# Nanobody variants against a DUF1033 family protein

The target is a DUF1033 family protein from Planococcaceae: MEWNWNKTSINLPYSYENLKTLLDTICKKENEFPQVDFCMWCDNLTMAWDEEDLDDQDQLAFGIARDIEAQWDLYWYEFYSHEQLRKMDLTKLEFPPDWFKEFAVELAEK

The starting nanobody binder, numbered sequentially along its chain: QVQLQESGGGLVQPGGSLRLSCAASGFPVSDDSMSWVRQAPEKGLEWVSTIRGSSGRTEYKDSVKGRFTVSRDNAKNTLYLQMNSLKPEDAAQYYCARWQRLPDDPIMIRKILRGQGTQVTVSS

The two are predicted to dock like this:
Amino acid sequence: MEWNWNKTSINLPYSYENLKTLLDTICKKENEFPQVDFCMWCDNLTMAWDEEDLDDQDQLAFGIARDIEAQWDLYWYEFYSHEQLRKMDLTKLEFPPDWFKEFAVELAEK
Amino acid sequence: QVQLQESGGGLVQPGGSLRLSCAASGFPVSDDSMSWVRQAPEKGLEWVSTIRGSSGRTEYKDSVKGRFTVSRDNAKNTLYLQMNSLKPEDAAQYYCARWQRLPDDPIMIRKILRGQGTQVTVSS
Repeated sequence: MEWNWNKTSINLPYSYENLKTLLDTICKKENEFPQVDFCMWCDNLTMAWDEEDLDDQDQLAFGIARDIEAQWDLYWYEFYSHEQLRKMDLTKLEFPPDWFKEFAVELAEK
Repeated sequence: QVQLQESGGGLVQPGGSLRLSCAASGFPVSDDSMSWVRQAPEKGLEWVSTIRGSSGRTEYKDSVKGRFTVSRDNAKNTLYLQMNSLKPEDAAQYYCARWQRLPDDPIMIRKILRGQGTQVTVSS
């Protein structure tokens, strides 16, 4: 299947373990990647796995990645129009402080 | 031109069922990912479920998994959400949404188009 892949600085392979690592990292002060790049990586994960048979752990990761990327887009449209977002530096946008922590907790459920 | 119209909301008791519909015009529902999102009073929009346009793969927010089923009828250009075992926490205005990435749009956020919504009320 041909996809319109998102541009992102994150090159990690798609896996439960890498999603967990990225979530743990984004929650820390020393995180160096933009939150938008992580959200785009999550959407790319959902495209890469779209037709894959997933075990229970990867199915959880898929659902959480979908939730993250959907919530990212929904959040900013509550405050800004599409035209305003086109003019903004999206790499500087940050979710409310606890939202990624909540996703990290959900992912740790086995 | 492009239009989404939700219907099927109403008042149900806890444990009840509703089936929401979303009639699309101006584009095929199979072209893009389609989602259900919801908004409770004084809260932000919350993603509920997605069906992928190309594959038809479905995903659900964890709190509704097993109770809600998203589907589509491409011939009728209509998206559905079957909601079973409804809880008071599910009461919200429900919207269908189209997630659109235009090939020549440099923005890293997809364009979201939604209808006016349909109200689901769950009485205790």

All structures and outcomes here are computed predictions, and none has been confirmed by experiment.

## Step 1

Do R57L and R101S strengthen binding to the target?

No, predicted binding gets much weaker. In the starting binder, CDR2 residue R57 hydrogen-bonds to target Q59 and the backbone of W49, D50 and E52, while CDR3 residue R101 bonds to target N4 and N6. Leucine and serine probably cannot replace those bonds, but the variant cannot be placed reliably on the target. The starting design remains the reference, the best design so far.

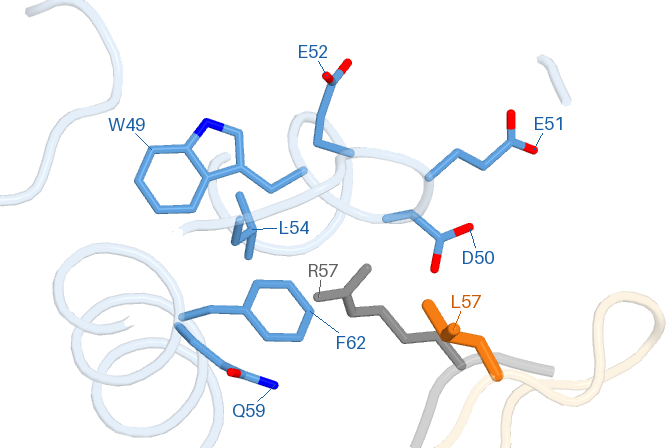
R57L near target W49, D50, E52 and Q59, with the old side chain gray, the new one orange and target residues blue. In every panel, a dashed line is a polar contact in that particular model; a bond that most other predictions lack is treated as absent in the text.

## Step 2

For binding, is the variant with M108Y and R110K an upgrade or a downgrade?

A predicted upgrade. In CDR3, Y108 rests against target V36 and M40, as methionine did. K110 keeps the salt bridges to target D43, E69 and D73 without arginine's close approach to the positive target R66. Less repulsion may explain the gain, though neither change is tested alone. Both enter the reference.

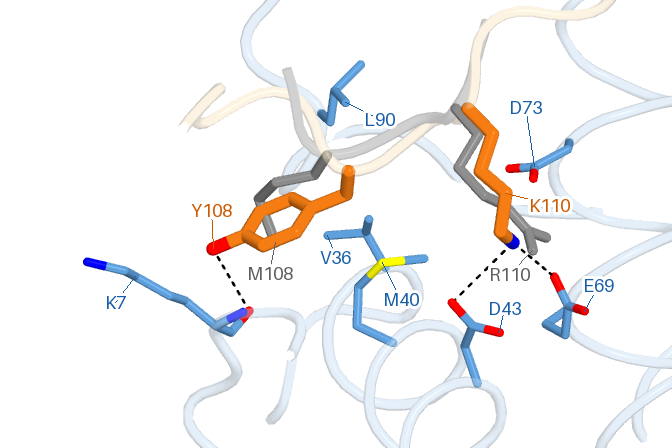
M108Y and R110K with target V36, M40, D43, E69 and D73.

## Step 3

How would R52E and E59Y change engagement with the target?

They weaken predicted engagement. In CDR2, R52 hydrogen-bonds to target T46 and pairs with D50. Glutamate pairs with target R66 instead, but puts a negative charge beside D50. Y59 trades a salt bridge to target R66 for a hydrogen bond to D50. The original charge arrangement seems the better match, and the reference stays.

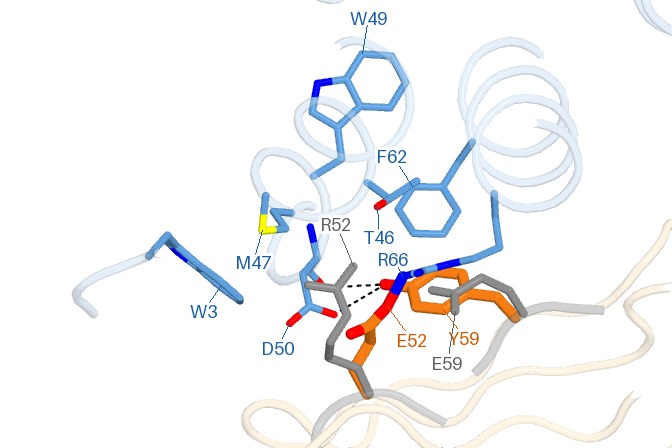
R52E and E59Y with target T46, D50, F62 and R66.

## Step 4

Are E59Y and K110R deleterious to binding?

Yes, they are predicted to be strongly deleterious. Binder Y59 still touches target F62 but loses the salt bridge to R66, while binder R110 brings positive charge near that same arginine. Together they plausibly worsen the charge balance there. Neither is kept.

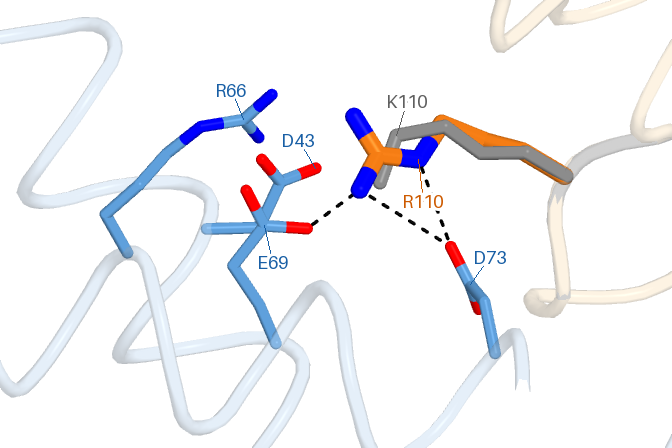
K110R with target D43, R66, E69 and D73.

## Step 5

Do E59Y, W99F and P106D strengthen binding?

No, predicted binding gets much weaker. In CDR3, F99 keeps tryptophan's contacts with target A70, D73 and L74, and D106 gains a salt bridge to target K7. Binder Y59 again gives up the bridge to target R66. That loss and the smaller ring at 99 may contribute, though the contacts do not explain so large a drop. The reference stands.

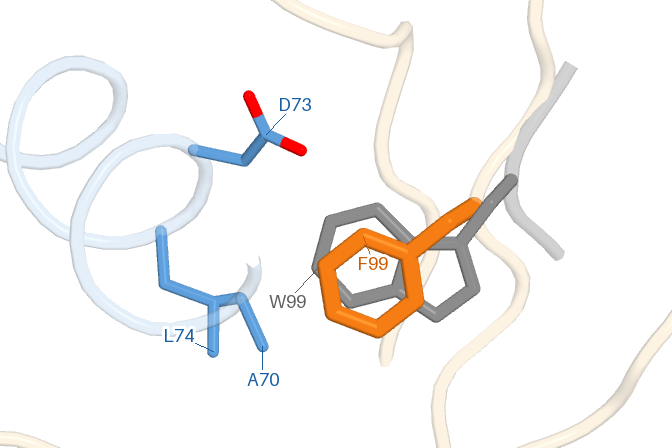
W99F with target A70, D73 and L74.

## Step 6

Is the variant with Y108L and I112P an upgrade or a downgrade?

A downgrade in predicted binding. Binder L108 reaches target M40 but no longer V36. Farther along CDR3, P112 touches target L74 and Y77 rather than D73 and Y77, and the backbone bond from binder K110 moves from target Y77 to D73. Proline may be reshaping the loop. Both changes are dropped.

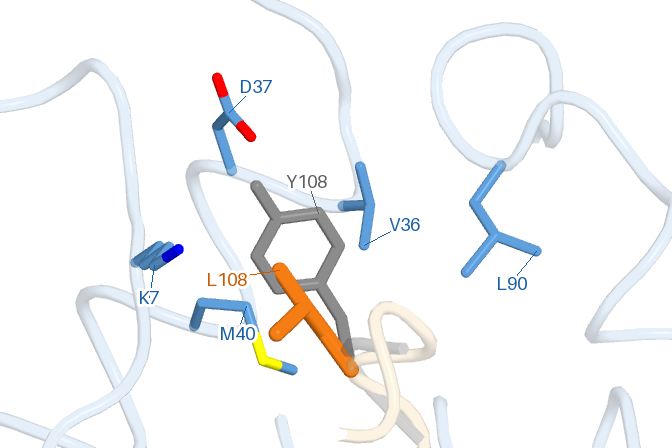
Y108L with target V36 and M40.

## Step 7

How would E59Y, W99M and K110R change engagement?

They weaken it in the prediction. Binder Y59 lies against target R66 but cannot offset its charge. M99, lacking tryptophan's broad ring, loses target L74, and R110 bridges to target E69 and D73 but not D43. Any of these losses could matter, and the reference is unchanged.

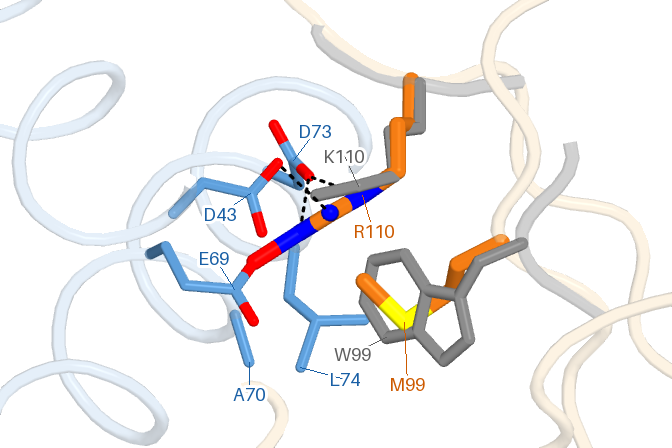
K110R and W99M with target D43, E69, A70, D73 and L74.

## Step 8

Are R52L and K111W deleterious to binding?

Yes, predicted binding suffers. Binder L52 still touches target D50, but a hydrocarbon side chain can form neither arginine's salt bridge there nor its hydrogen bonds to target T46. In CDR3, W111 meets target H82 just as lysine did, so position 52 seems the likelier cause. Neither change is kept.

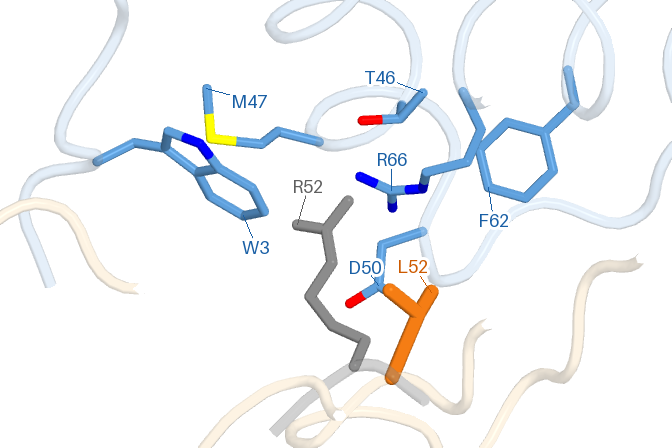
R52L with target W3, T46 and D50.

## Step 9

Do R57S, R101T and K111P strengthen binding?

No, predicted binding falls sharply. In the reference, R57 bonds to the target backbone at D50 and E52, R101 pairs with target D43, and K111 leans on target H82. Removing three positive charges may poorly suit this largely acidic site, but the modelled complex is too uncertain to show new contacts. The reference holds.

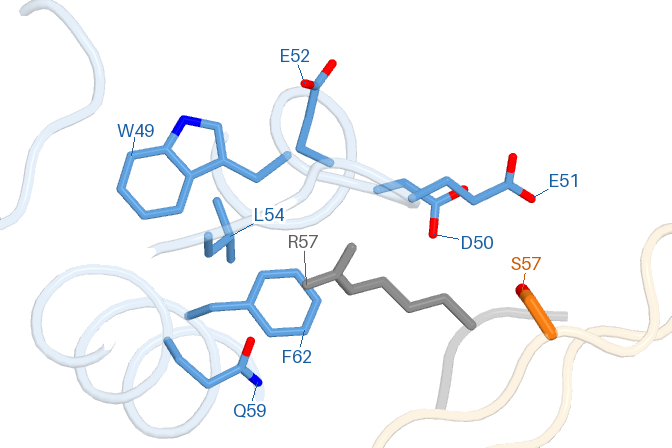
R57S with target D50, E52, Q59 and F62.

## Step 10

Is the variant with S54G, I107P and Y108M an upgrade or a downgrade?

An upgrade in predicted binding. Where binder I107 touches target H82, L85, R86 and L90, proline lies against the target loop at N4, W5 and N6. M108 settles among target C39, M40, D43, E69 and W72, and its backbone bonds to N6. In CDR2, G54 gives up contact with target M1. A rigid proline beside a flexible methionine may seat CDR3 better, although no change is isolated. All three join the reference.

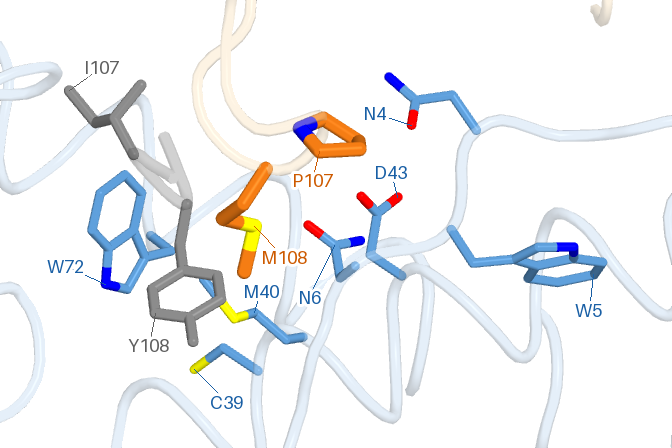
Y108M and I107P with target N4, W5, N6, C39, M40 and W72.

## Step 11

How would K111E and I112E change engagement?

They greatly weaken predicted engagement. Binder K111 rests on target H82, which glutamate only grazes. I112 covers target D73 and Y77, whereas E112 finds no lasting partner. A negative charge probably fits poorly beside D73 and makes a poor substitute for hydrophobic contact with Y77. The reference stays.

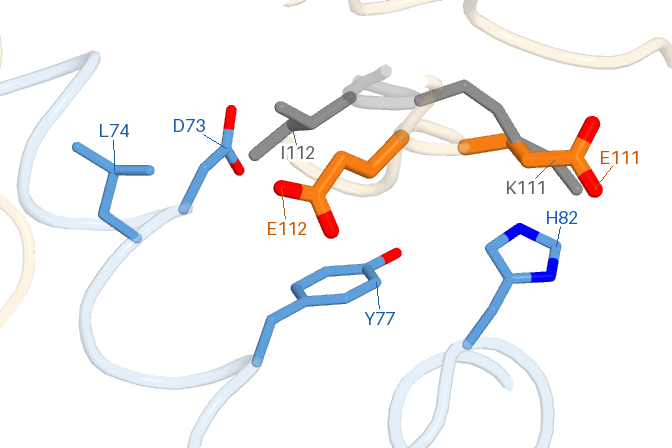
I112E and K111E with target D73, Y77 and H82.

## Step 12

Are S55H, R101F and K110R deleterious to binding?

Yes, the predicted loss is large. In CDR2, H55 gains a hydrogen bond to target E51, where serine only brushed D50. F101 touches target N4 but gives up arginine's salt bridge to D43 and contact with M47. Binder R110 picks up target D43, so the contacts explain the drop only partly. None is carried forward.

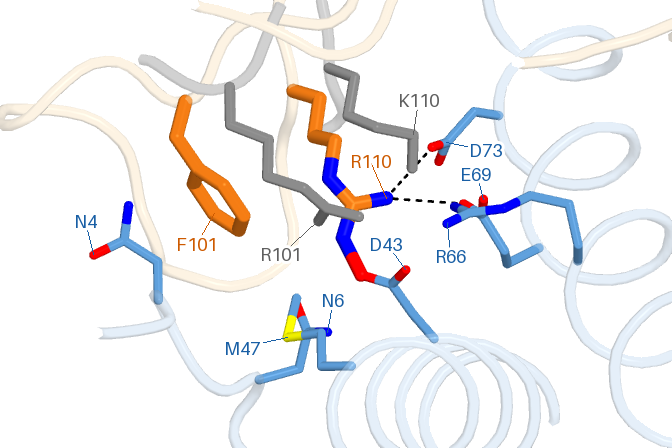
K110R and R101F with target N4, D43, M47, E69 and D73.

## Step 13

Do W99I, M108L and K110N strengthen binding?

No, computed binding gets much weaker. Binder I99 loses tryptophan's hold on target A70, D73 and L74. Neutral N110 hydrogen-bonds to target D73 in place of salt bridges to E69 and D73, while L108 retains most of methionine's neighbors. Losing both packing and charge pairing along one helix is the likely cost. The reference stands.

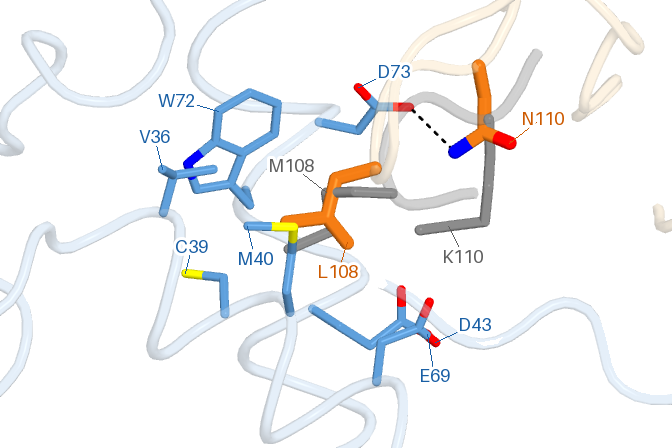
M108L and K110N with target M40, E69, W72 and D73.

## Step 14

Is the variant with E59W, P103M and I109M an upgrade or a downgrade?

A steep downgrade in predicted binding. Binder W59 touches target F62 and R66 without glutamate's salt bridge. In CDR3, M103 makes firmer contact with target N4, while M109 keeps target W72 and L85, adds D73, and loses R86 and L90. The missing bridge echoes the E59Y variants, though poorer packing at 109 may also count. All three are dropped.

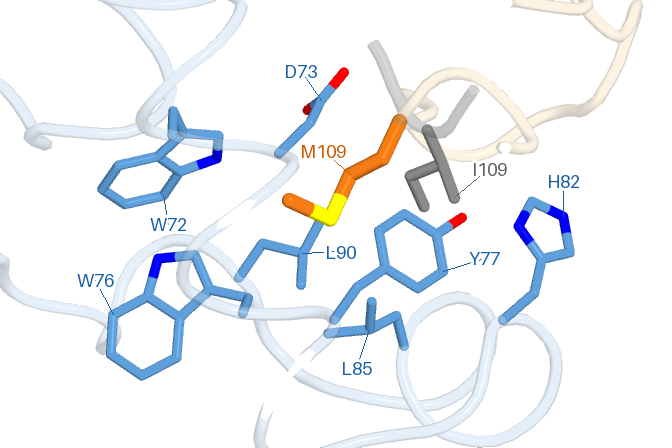
I109M with target W72, D73, L85 and L90.

## Step 15

How would R57N, P107G and I112M change engagement?

They weaken modelled engagement. Binder N57 bonds to target D50 but loses arginine's bonds to the backbone of W49 and E52. G107 largely lets go of target N4, W5 and N6, and binder M108 loses its backbone bond to N6, perhaps because glycine loosens the loop. M112 keeps target Y77 but not D73. The reference is unchanged.

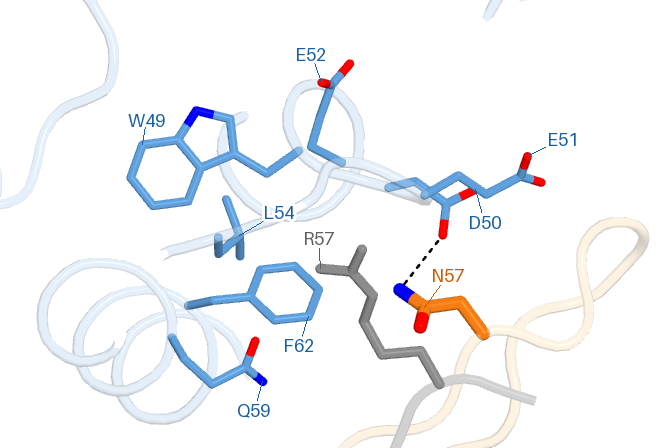
R57N with target W49, D50, E52 and F62.

## Step 16

Are T50I, R57K and D105S deleterious to binding?

No, they are predicted to be advantageous. In CDR2, I50 sits against target R66, which threonine only skimmed, while K57 gives up arginine's backbone bonds and just brushes target D50 and E51. In CDR3, S105 hydrogen-bonds to target R86, replacing a salt bridge there and a bond to H82. Binder framework residues W47 and K61 gain contacts with target D67. Closer packing around this helix may outweigh the lost polar contacts, but no single change can take the credit. All three enter the reference.

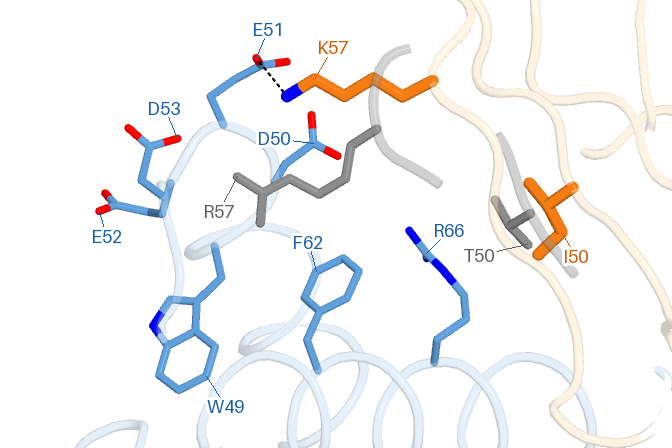
R57K and T50I with target D50, E51, F62 and R66.

## Step 17

Do M108Y and K110R strengthen binding?

No, predicted binding gets weaker. Binder Y108 touches target N6, V36 and M40 but loses methionine's contacts with C39, D43 and W72. R110 adds a salt bridge to target D43 while approaching the positive R66. Poorer fit, repulsion or both may be responsible, and neither change is kept.

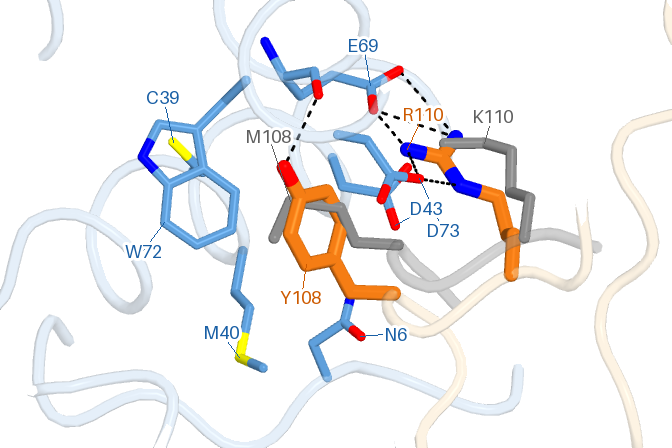
M108Y and K110R with target C39, M40, D43, E69, W72 and D73.

## What does this target want from a binder?

The best design comes from step 16 and has far better predicted binding than the start. It carries T50I, S54G, R57K, D105S, I107P and R110K: QVQLQESGGGLVQPGGSLRLSCAASGFPVSDDSMSWVRQAPEKGLEWVSIIRGGSGKTEYKDSVKGRFTVSRDNAKNTLYLQMNSLKPEDAAQYYCARWQRLPDSPPMIKKILRGQGTQVTVSS

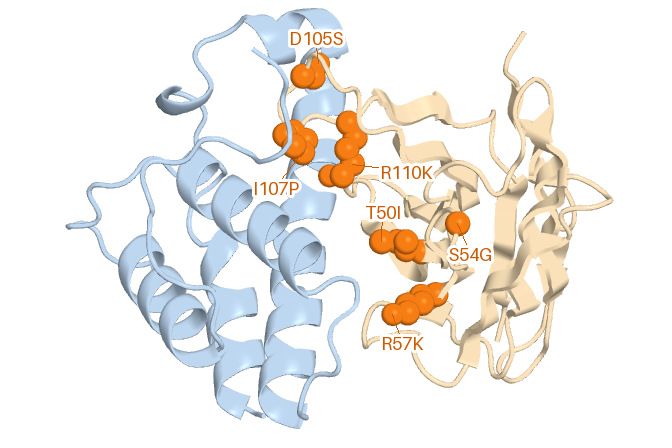
The final complex, with the target pale blue, the binder pale orange and side chains that differ from the start as orange spheres.

Because the changes come in groups, preferences at single positions are inferences. The predictions favor matched charges: binder R52 against target D50, E59 against target R66, R101 against target D43, and K110 against target E69 and D73.

They also favor hydrophobic cover along the target helix from R66 to E78, supplied by binder framework residues V37, L45 and W47 together with I50, W99 and I112. In CDR3, the favored combination is proline at 107 against the target's N-terminal loop, flexible methionine at 108 among target C39, M40 and W72, and branched isoleucine at 109 against target W72, L85 and L90.

The predictions disfavor variants that put an aromatic residue at binder position 59, remove arginine from 52 or 101, shrink W99, or make 111 and 112 acidic. Every variant that replaces binder K110 also fares worse, even when arginine adds a salt bridge, so an extra contact alone is a poor reason to keep a change.